# A helical minibinder against an Rrf2 family regulator

The target is an Rrf2 family transcriptional regulator from an unclassified Hyphomonas, possibly a single domain of it. The site spans helices, loops and a little strand, and it faces the third helix of a 93-residue binder.

Target sequence: MRLTSFTDYGLRMLMRMAAAPDCSLSTAQLSEEFGLSRNHLAKIMQRLVEAGVVTTRRGAGGGARLVTAPQNLKLGDLVEILEDGQALVECFANGGGSCSIIRHCRLRTRLQSAGDAFLADLNQSTLADISLASTKI

Starting binder: SLRAARRLLRKFRRLLRRARRLYRASGDPKVLKLLRRIRRIYRRYRRWVKRREAEGDEETEKYRVEFAEFKYKYNLLRLRYKRRLRKYELSQQ

In silico complex, binder last:
């Protein structure tokens, strides 16, 4: 199984926001901290705003912050959102019509179950558990 | 502003339509529960917008947060249905 770079950076941005949940972080600040282009960050942010995970404001004092407290954001749910519900296995994509093994439904069933278990395992952790929050005083 | 408030009302109506479609497709009682909550908050906000006073922007921000929370729950339920549908389709082969 392989997560996209979009999901990887999306999780990093969420971890950064969880470290300061009461503060709005500008997209310029996030772009600088992660060395990520403004275009890539904007696409990730749009996904998170459309999903209801993040809210943004324009102007002075604006920026991005989490809508829901980090301890209520399960990691597997966030991964599924960032992957946009795409199948984790190629043979499920586009109804599996191009997959040469489609008549072996036992394999497809097993792979679907493994993908569900992967997300379920990640859901044992919350964003708060993996946040970039400093343990400093 | 009244313009921002009317835009948020349109977003609420769109989410209500999407949630109704999801409930009709899935039959999931969690979707029905979410739909009822969205409808209740939407009706309260719509009444407030109709009676709007000088502090409209502050109230709009509170409802914008509530809207975002509903949108998050809707998306989780939609993805749950998508997974269940995929699993059902695999079991029929």
């Amino acid at each position: 199984m392989r997560l996209t770079s979009f999901t990887d950076y999306g999780l990093r941005m969420l971890m950064r926001m969880a470290a300061a949940p009461d503060c709005s972080l500008s997209t310029a600040q996030l772009s600088e901290e992660f060395g990520l282009s403004r275009n890539h960050l904007a696409k990730i942010m749009q996904r998170l705003v459309e999903a209801g995970v993040v809210t943004t404001r324009r102007g002075a004092g604006g920026g991005a912050r989490l809508v829901t407290a980090p301890q209520n954001l399960k990691l597997g749910d966030l991964v599924e959102i960032l992957e946009d519900g795409q199948a984790l296995v190629e043979c499920f994509a586009n109804g599996g019509g191009s997959c040469s093994i489609i008549r072996h439904c036992r394999l497809r069933t097993r792979l679907q179950s493994a993908g569900d278990a992967f997300l379920a395992d990640l859901n044992q952790s919350t964003l708060a558990d993996i946040s970039l929050a400093s343990t400093k005083i | 502003s009244l313009r921002a408030a009317r835009r948020l009302l349109r977003k609420f109506r769109r989410l209500l339509r999407r949630a109704r479609r999801l409930y009709r497709a899935s039959g999931d009682p969690k979707v029905l529960k979410l739909l009822r909550r969205i409808r209740r908050i939407y009706r309260r906000y719509r009444r407030w917008v109709k009676r709007r006073e000088a502090e409209g922007d502050e109230e709009t921000e509170k409802y914008r947060v509530e809207f975002a929370e509903f949108k998050y729950k809707y998306n989780l339920l939609r993805l749950r249905y998508k997974r269940r549908l995929r699993k059902y389709e695999l079991s029929q082969q």

All structures and outcomes here come from computer prediction, and none from an assay. Each step mutates the working design, the best binder so far. Residues belong to the binder unless assigned to the target.

## The middle and ends of helix 3

Step 1 changes tyrosine 72 to valine, which on this prediction would weaken binding. Tyr72 forms a backbone-to-backbone hydrogen bond with target Ala51 and rests against target Gly52, Val53, Leu73 and Ile81. The variant cannot be placed reliably. Valine is probably too short to cover this largely nonpolar patch.

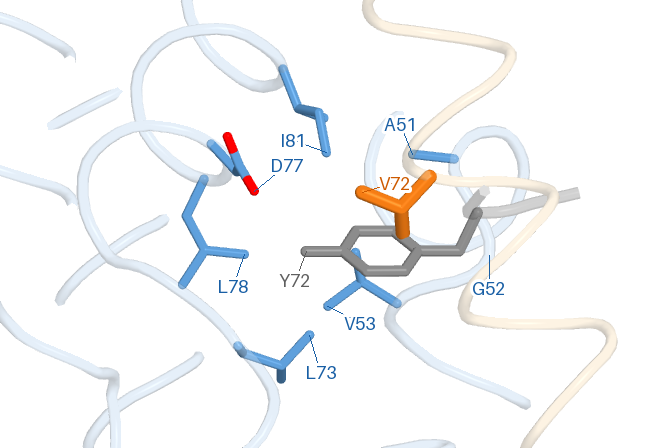
Tyrosine 72 to valine near target Ala51, Val53, Leu73 and Ile81, with the old side chain gray, the new one orange and target residues blue. Here and below, any dashes link polar atoms that lie close in one sampled model; the discussion ignores those that don't recur across predictions.

In step 2, the lysine 71 to phenylalanine variant is predicted to bind worse. Lys71 hydrogen-bonds to the backbone of target Val49 and lies along target Glu50 and Gly52. The variant's placement is uncertain, but a rigid ring may fit here less well than a flexible chain.

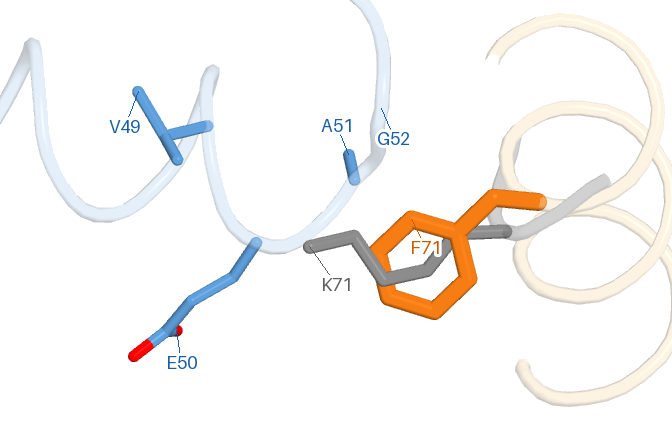
Lysine 71 to phenylalanine beside target Val49, Glu50 and Gly52.

Step 3, lysine 87 to alanine, appears inconsequential for predicted binding and is not kept. Neither side chain makes a lasting contact with the target.

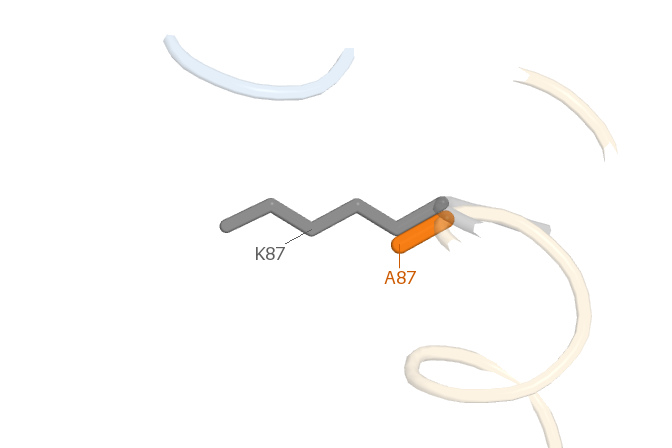
Lysine 87 to alanine, with no target residue close enough to draw.

Step 4 combines glutamate 69 to lysine, tyrosine 72 to arginine and asparagine 75 to glutamate, and this binder is expected to bind less avidly. Originally Glu69 meets target Val67, and Asn75 grazes target Glu50 and Ala51. No dependable complex emerges. Replacing the Tyr72 ring with a charge and putting an acid near target Glu50 are both plausible costs.

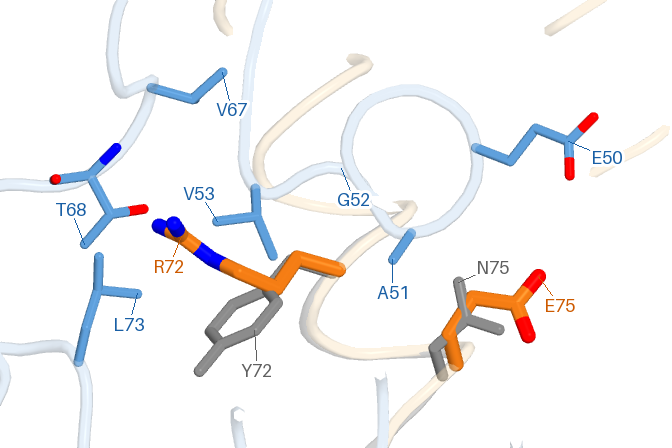
Tyrosine 72 to arginine and asparagine 75 to glutamate, laid onto the earlier pose near target Glu50, Ala51 and Leu73.

Step 5 changes alanine 68 to leucine, glutamate 69 to tyrosine and leucine 90 to histidine, and predicted affinity falls. Ala68 and Glu69 sit against target Val67, and Leu90 against target Arg108 and Gln112. The new binding mode is unresolved. Larger side chains may crowd target Val67, though no mutation is isolated.

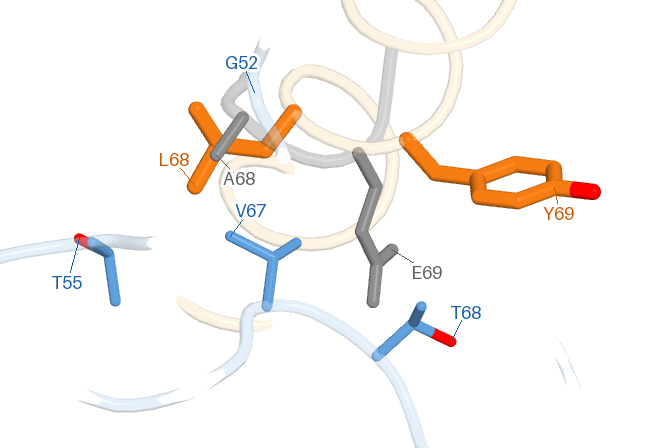
Alanine 68 to leucine and glutamate 69 to tyrosine near target Thr55 and Val67.

With step 6, glutamate 61 to leucine, the binder is expected to underperform the working design. Glu61 forms a salt bridge with target Arg57, which leucine cannot do, and the model no longer settles on a pose. This charge pair likely secures one end of the interface.

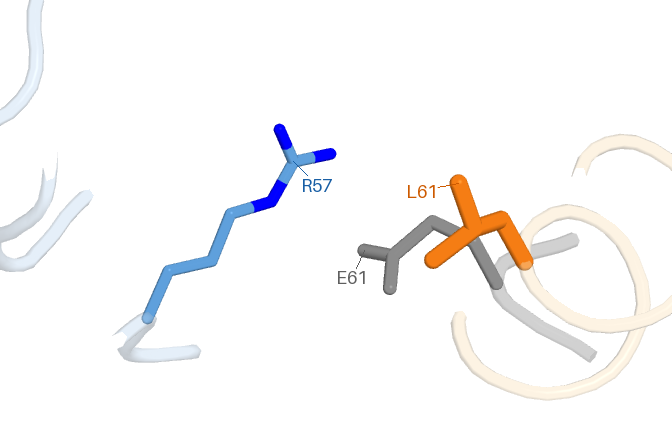
Glutamate 61 to leucine beside target Arg57.

## Facing target Glu50 and the acidic patch

Step 7 changes phenylalanine 67 to tyrosine, lysine 71 to methionine and leucine 79 to isoleucine. On this prediction binding would be much stronger, and the variant becomes the working design. Position 67 has no stable contact before or after. Met71 gives up the lysine's hydrogen bond but stays against target Glu50. Ile79 keeps the leucine's contacts with target Glu80 and Ile81 and adds target Gly85.

Elsewhere, Arg80 gains salt bridges to target Asp77 and Glu80, and Asn75 settles against target Ala51, while Arg86 and Leu90 stop leaning on target Gln112. The helix may be seated better overall, but no single mutation can be credited.

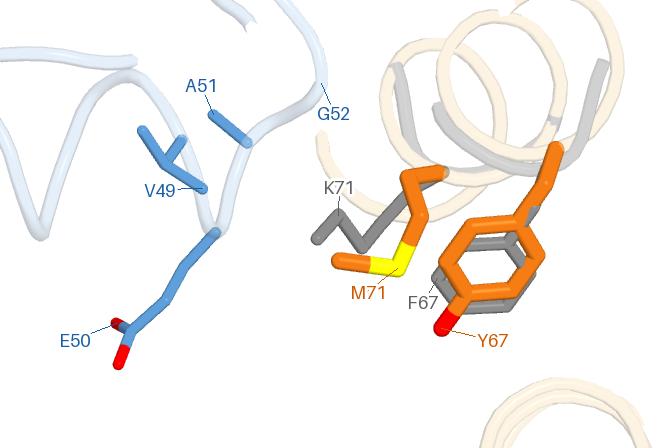
Lysine 71 to methionine and phenylalanine 67 to tyrosine near target Val49, Glu50 and Gly52.

Step 8 introduces arginine 64 to leucine, methionine 71 to serine and arginine 78 to proline, a variant predicted to bind far worse. In the working design, Arg64 hydrogen-bonds to target Thr55, Met71 contacts target Glu50, and Arg78 pairs with target Asp84. The variant has no trustworthy pose. The new side chains are poorly suited to those roles, and proline may also distort the helix.

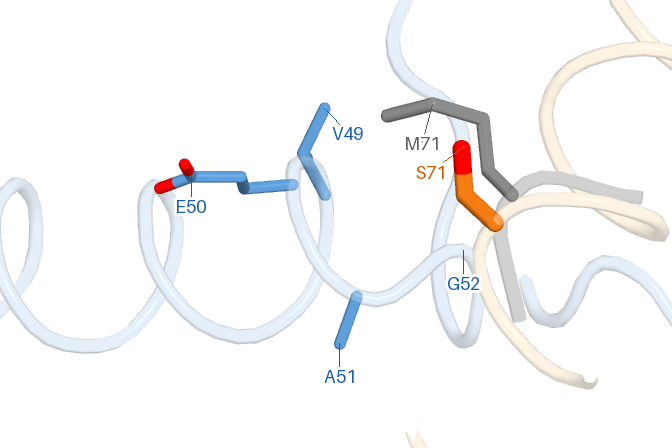
Methionine 71 to serine beside target Glu50 and Ala51.

Step 9, leucine 76 to alanine, arginine 80 to histidine and lysine 87 to tyrosine, appears highly detrimental to predicted binding. Beforehand, Leu76 covers target Asp77 and Ile81, Arg80 bridges target Asp77 and Glu80, and Lys87 now touches target Gln112. The mutant's position is unclear. Short, mostly neutral histidine is probably a poor substitute for arginine, although the other mutations may contribute.

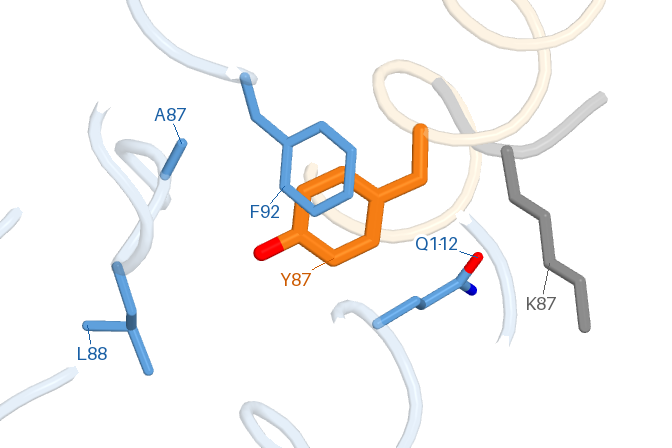
Lysine 87 to tyrosine near target Phe92 and Gln112.

Step 10 changes alanine 54 to glycine, leucine 77 to lysine and lysine 87 to alanine. This binder is expected to bind more avidly and is carried forward. Positions 54, in a loop, and 77 have no persistent target contact in either form, and Ala87 only brushes target Gln112. Ile79 gains contact with target Asp84, while Asn75 eases off target Ala51. These shifts do not clearly explain the gain, and the mutation at 87 made no difference alone in the starting design.

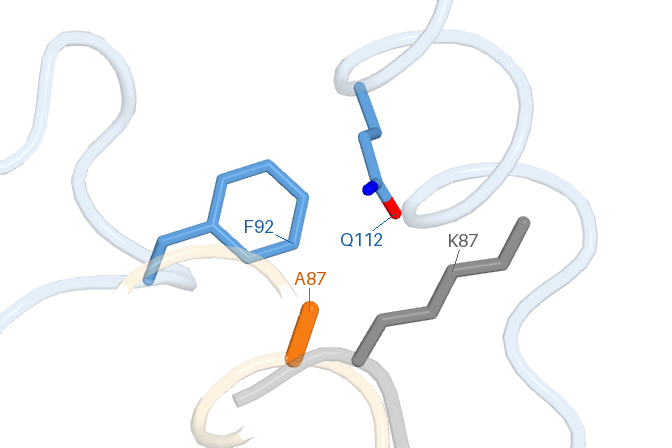
Lysine 87 to alanine near target Phe92 and Gln112.

In step 11, arginine 78 to histidine, predicted affinity falls. The salt bridge to target Asp84 disappears, His78 finds no regular partner, and Ile79 also loses touch with that aspartate. This single mutation suggests that the position needs a long, positively charged side chain.

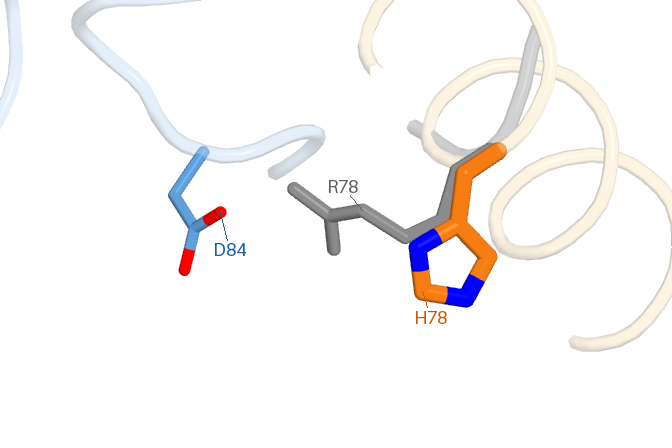
Arginine 78 to histidine beside target Asp84.

Step 12 combines tyrosine 72 to leucine, asparagine 75 to valine and arginine 80 to tyrosine, and the binder is expected to fall far short of the working design. It cannot be docked with any certainty. The mutations remove the ring against target Leu73 and Ile81, the amide with which Asn75 now hydrogen-bonds to the backbone of target Glu50, and the charge facing target Asp77 and Glu80. Any of these losses could matter.

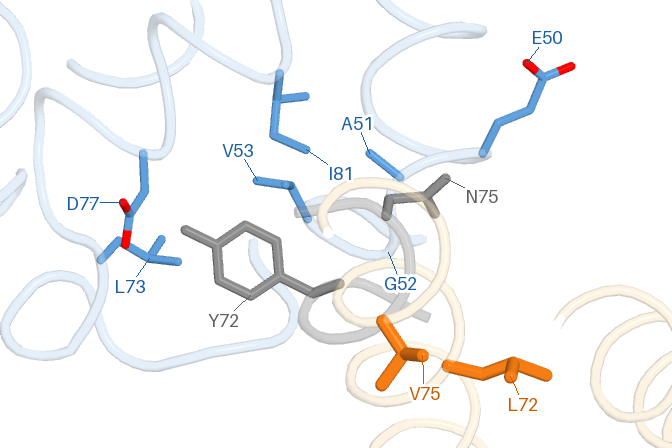
Tyrosine 72 to leucine and asparagine 75 to valine, laid onto the earlier pose near target Glu50, Leu73 and Ile81.

## Around target Val67 and along helix 3

Step 13 changes alanine 68 to aspartate, arginine 78 to methionine and arginine 84 to asparagine, which on this prediction would weaken binding greatly. Ala68 nestles against target Gly52 and Val67, Arg78 pairs with target Asp84, and Arg84 has no fixed partner. The resulting complex is poorly defined. Likely costs are a charge in a snug nonpolar spot and the lost salt bridge.

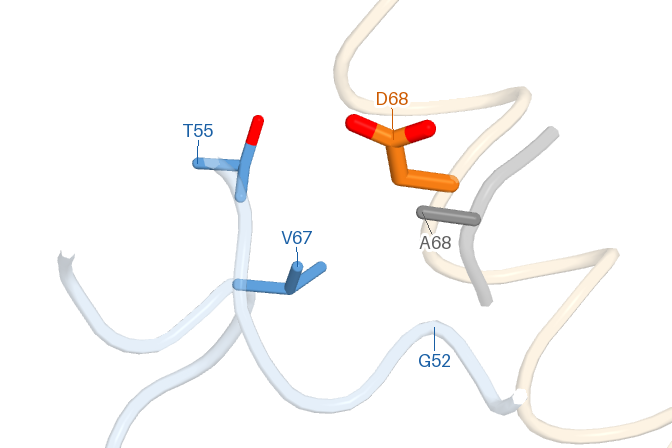
Alanine 68 to aspartate near target Gly52, Thr55 and Val67.

In step 14, the arginine 84 to glutamate variant is predicted to bind about as well and is not retained. Neither residue engages the target consistently, which may explain why charge reversal is tolerated. Glu69 gains contact with target Val67 without evident benefit.

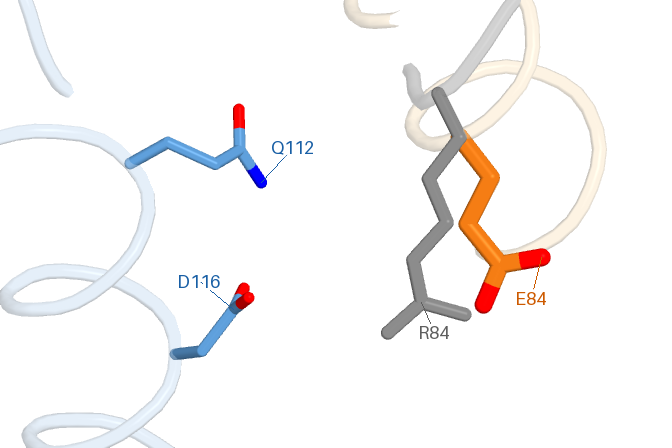
Arginine 84 to glutamate near target Gln112 and Asp116.

Step 15, glutamate 69 to glutamine, appears beneficial to predicted binding and joins the working design. Both residues only skim target Val67 and Thr68, so contacts do not explain the gain. A neutral amide may be easier to accommodate than a charge at this edge.

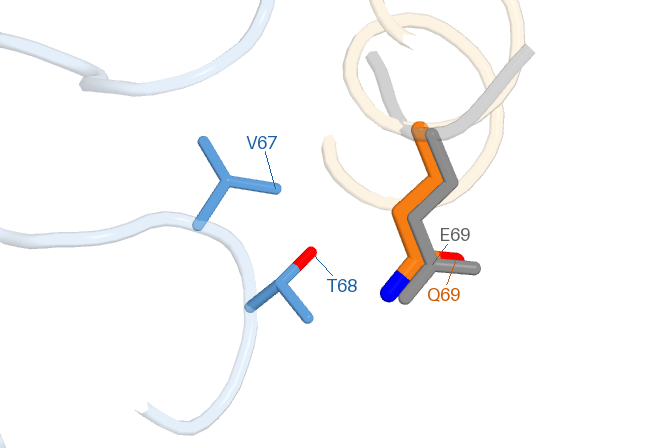
Glutamate 69 to glutamine beside target Val67 and Thr68.

Step 16 changes asparagine 75 to glycine, leucine 76 to alanine and arginine 78 to glutamate, and this binder is expected to bind far less avidly. Gly75 loses the hydrogen bond to target Glu50, and Glu78 the salt bridge to target Asp84. Ala76 still touches target Asp77 and Ile81, though with a smaller side chain. Tyr72 gains a hydrogen bond to the backbone of target Lys74 and contact with target Asp77, apparently too little to compensate.

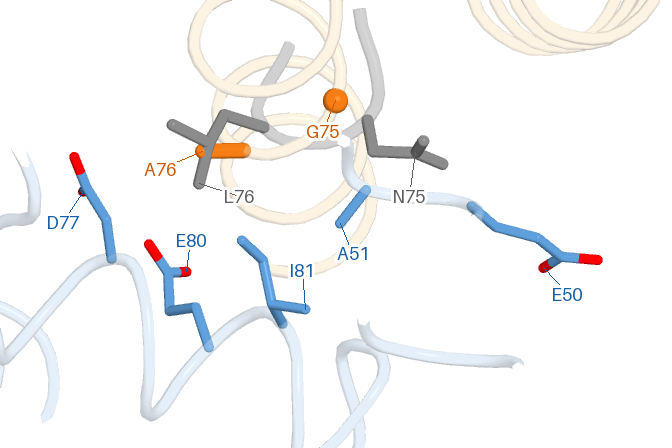
Leucine 76 to alanine and asparagine 75 to glycine near target Glu50, Asp77 and Ile81.

## The whole interface

The best design carries the mutations of steps 7, 10 and 15. It is predicted to bind far better than the starting binder, with a confidently modelled interface.

Final binder: SLRAARRLLRKFRRLLRRARRLYRASGDPKVLKLLRRIRRIYRRYRRWVKRREGEGDEETEKYRVEYAQFMYKYNLKRIRYKRRLRAYELSQQ

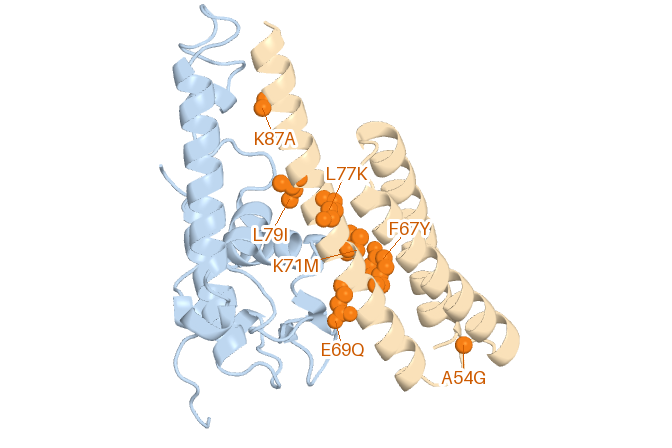
The final complex, with the target pale blue, the binder pale orange and side chains that differ from the start as orange spheres.

The predictions favor a nonpolar center flanked by complementary charges. Tyr72 supplies a large ring against target Val53, Leu73 and Ile81, with Leu76 and Ile79 also covering target Ile81. Glu61 pairs with target Arg57, Arg78 with target Asp84, Arg80 with target Asp77 and Glu80, and Arg83 with target Glu80. At the far end, Arg86 and Leu90 meet target Phe92.

The models also prefer glutamine to glutamate at 69 and a flexible chain to phenylalanine at 71. A small residue at 68 and a hydrogen-bonding asparagine at 75 look favorable, though these, like the preferences at 76, 79 and 80, rest on combined mutations. The changes most clearly worth avoiding are shrinking Tyr72 and removing the charge of Glu61 or Arg78.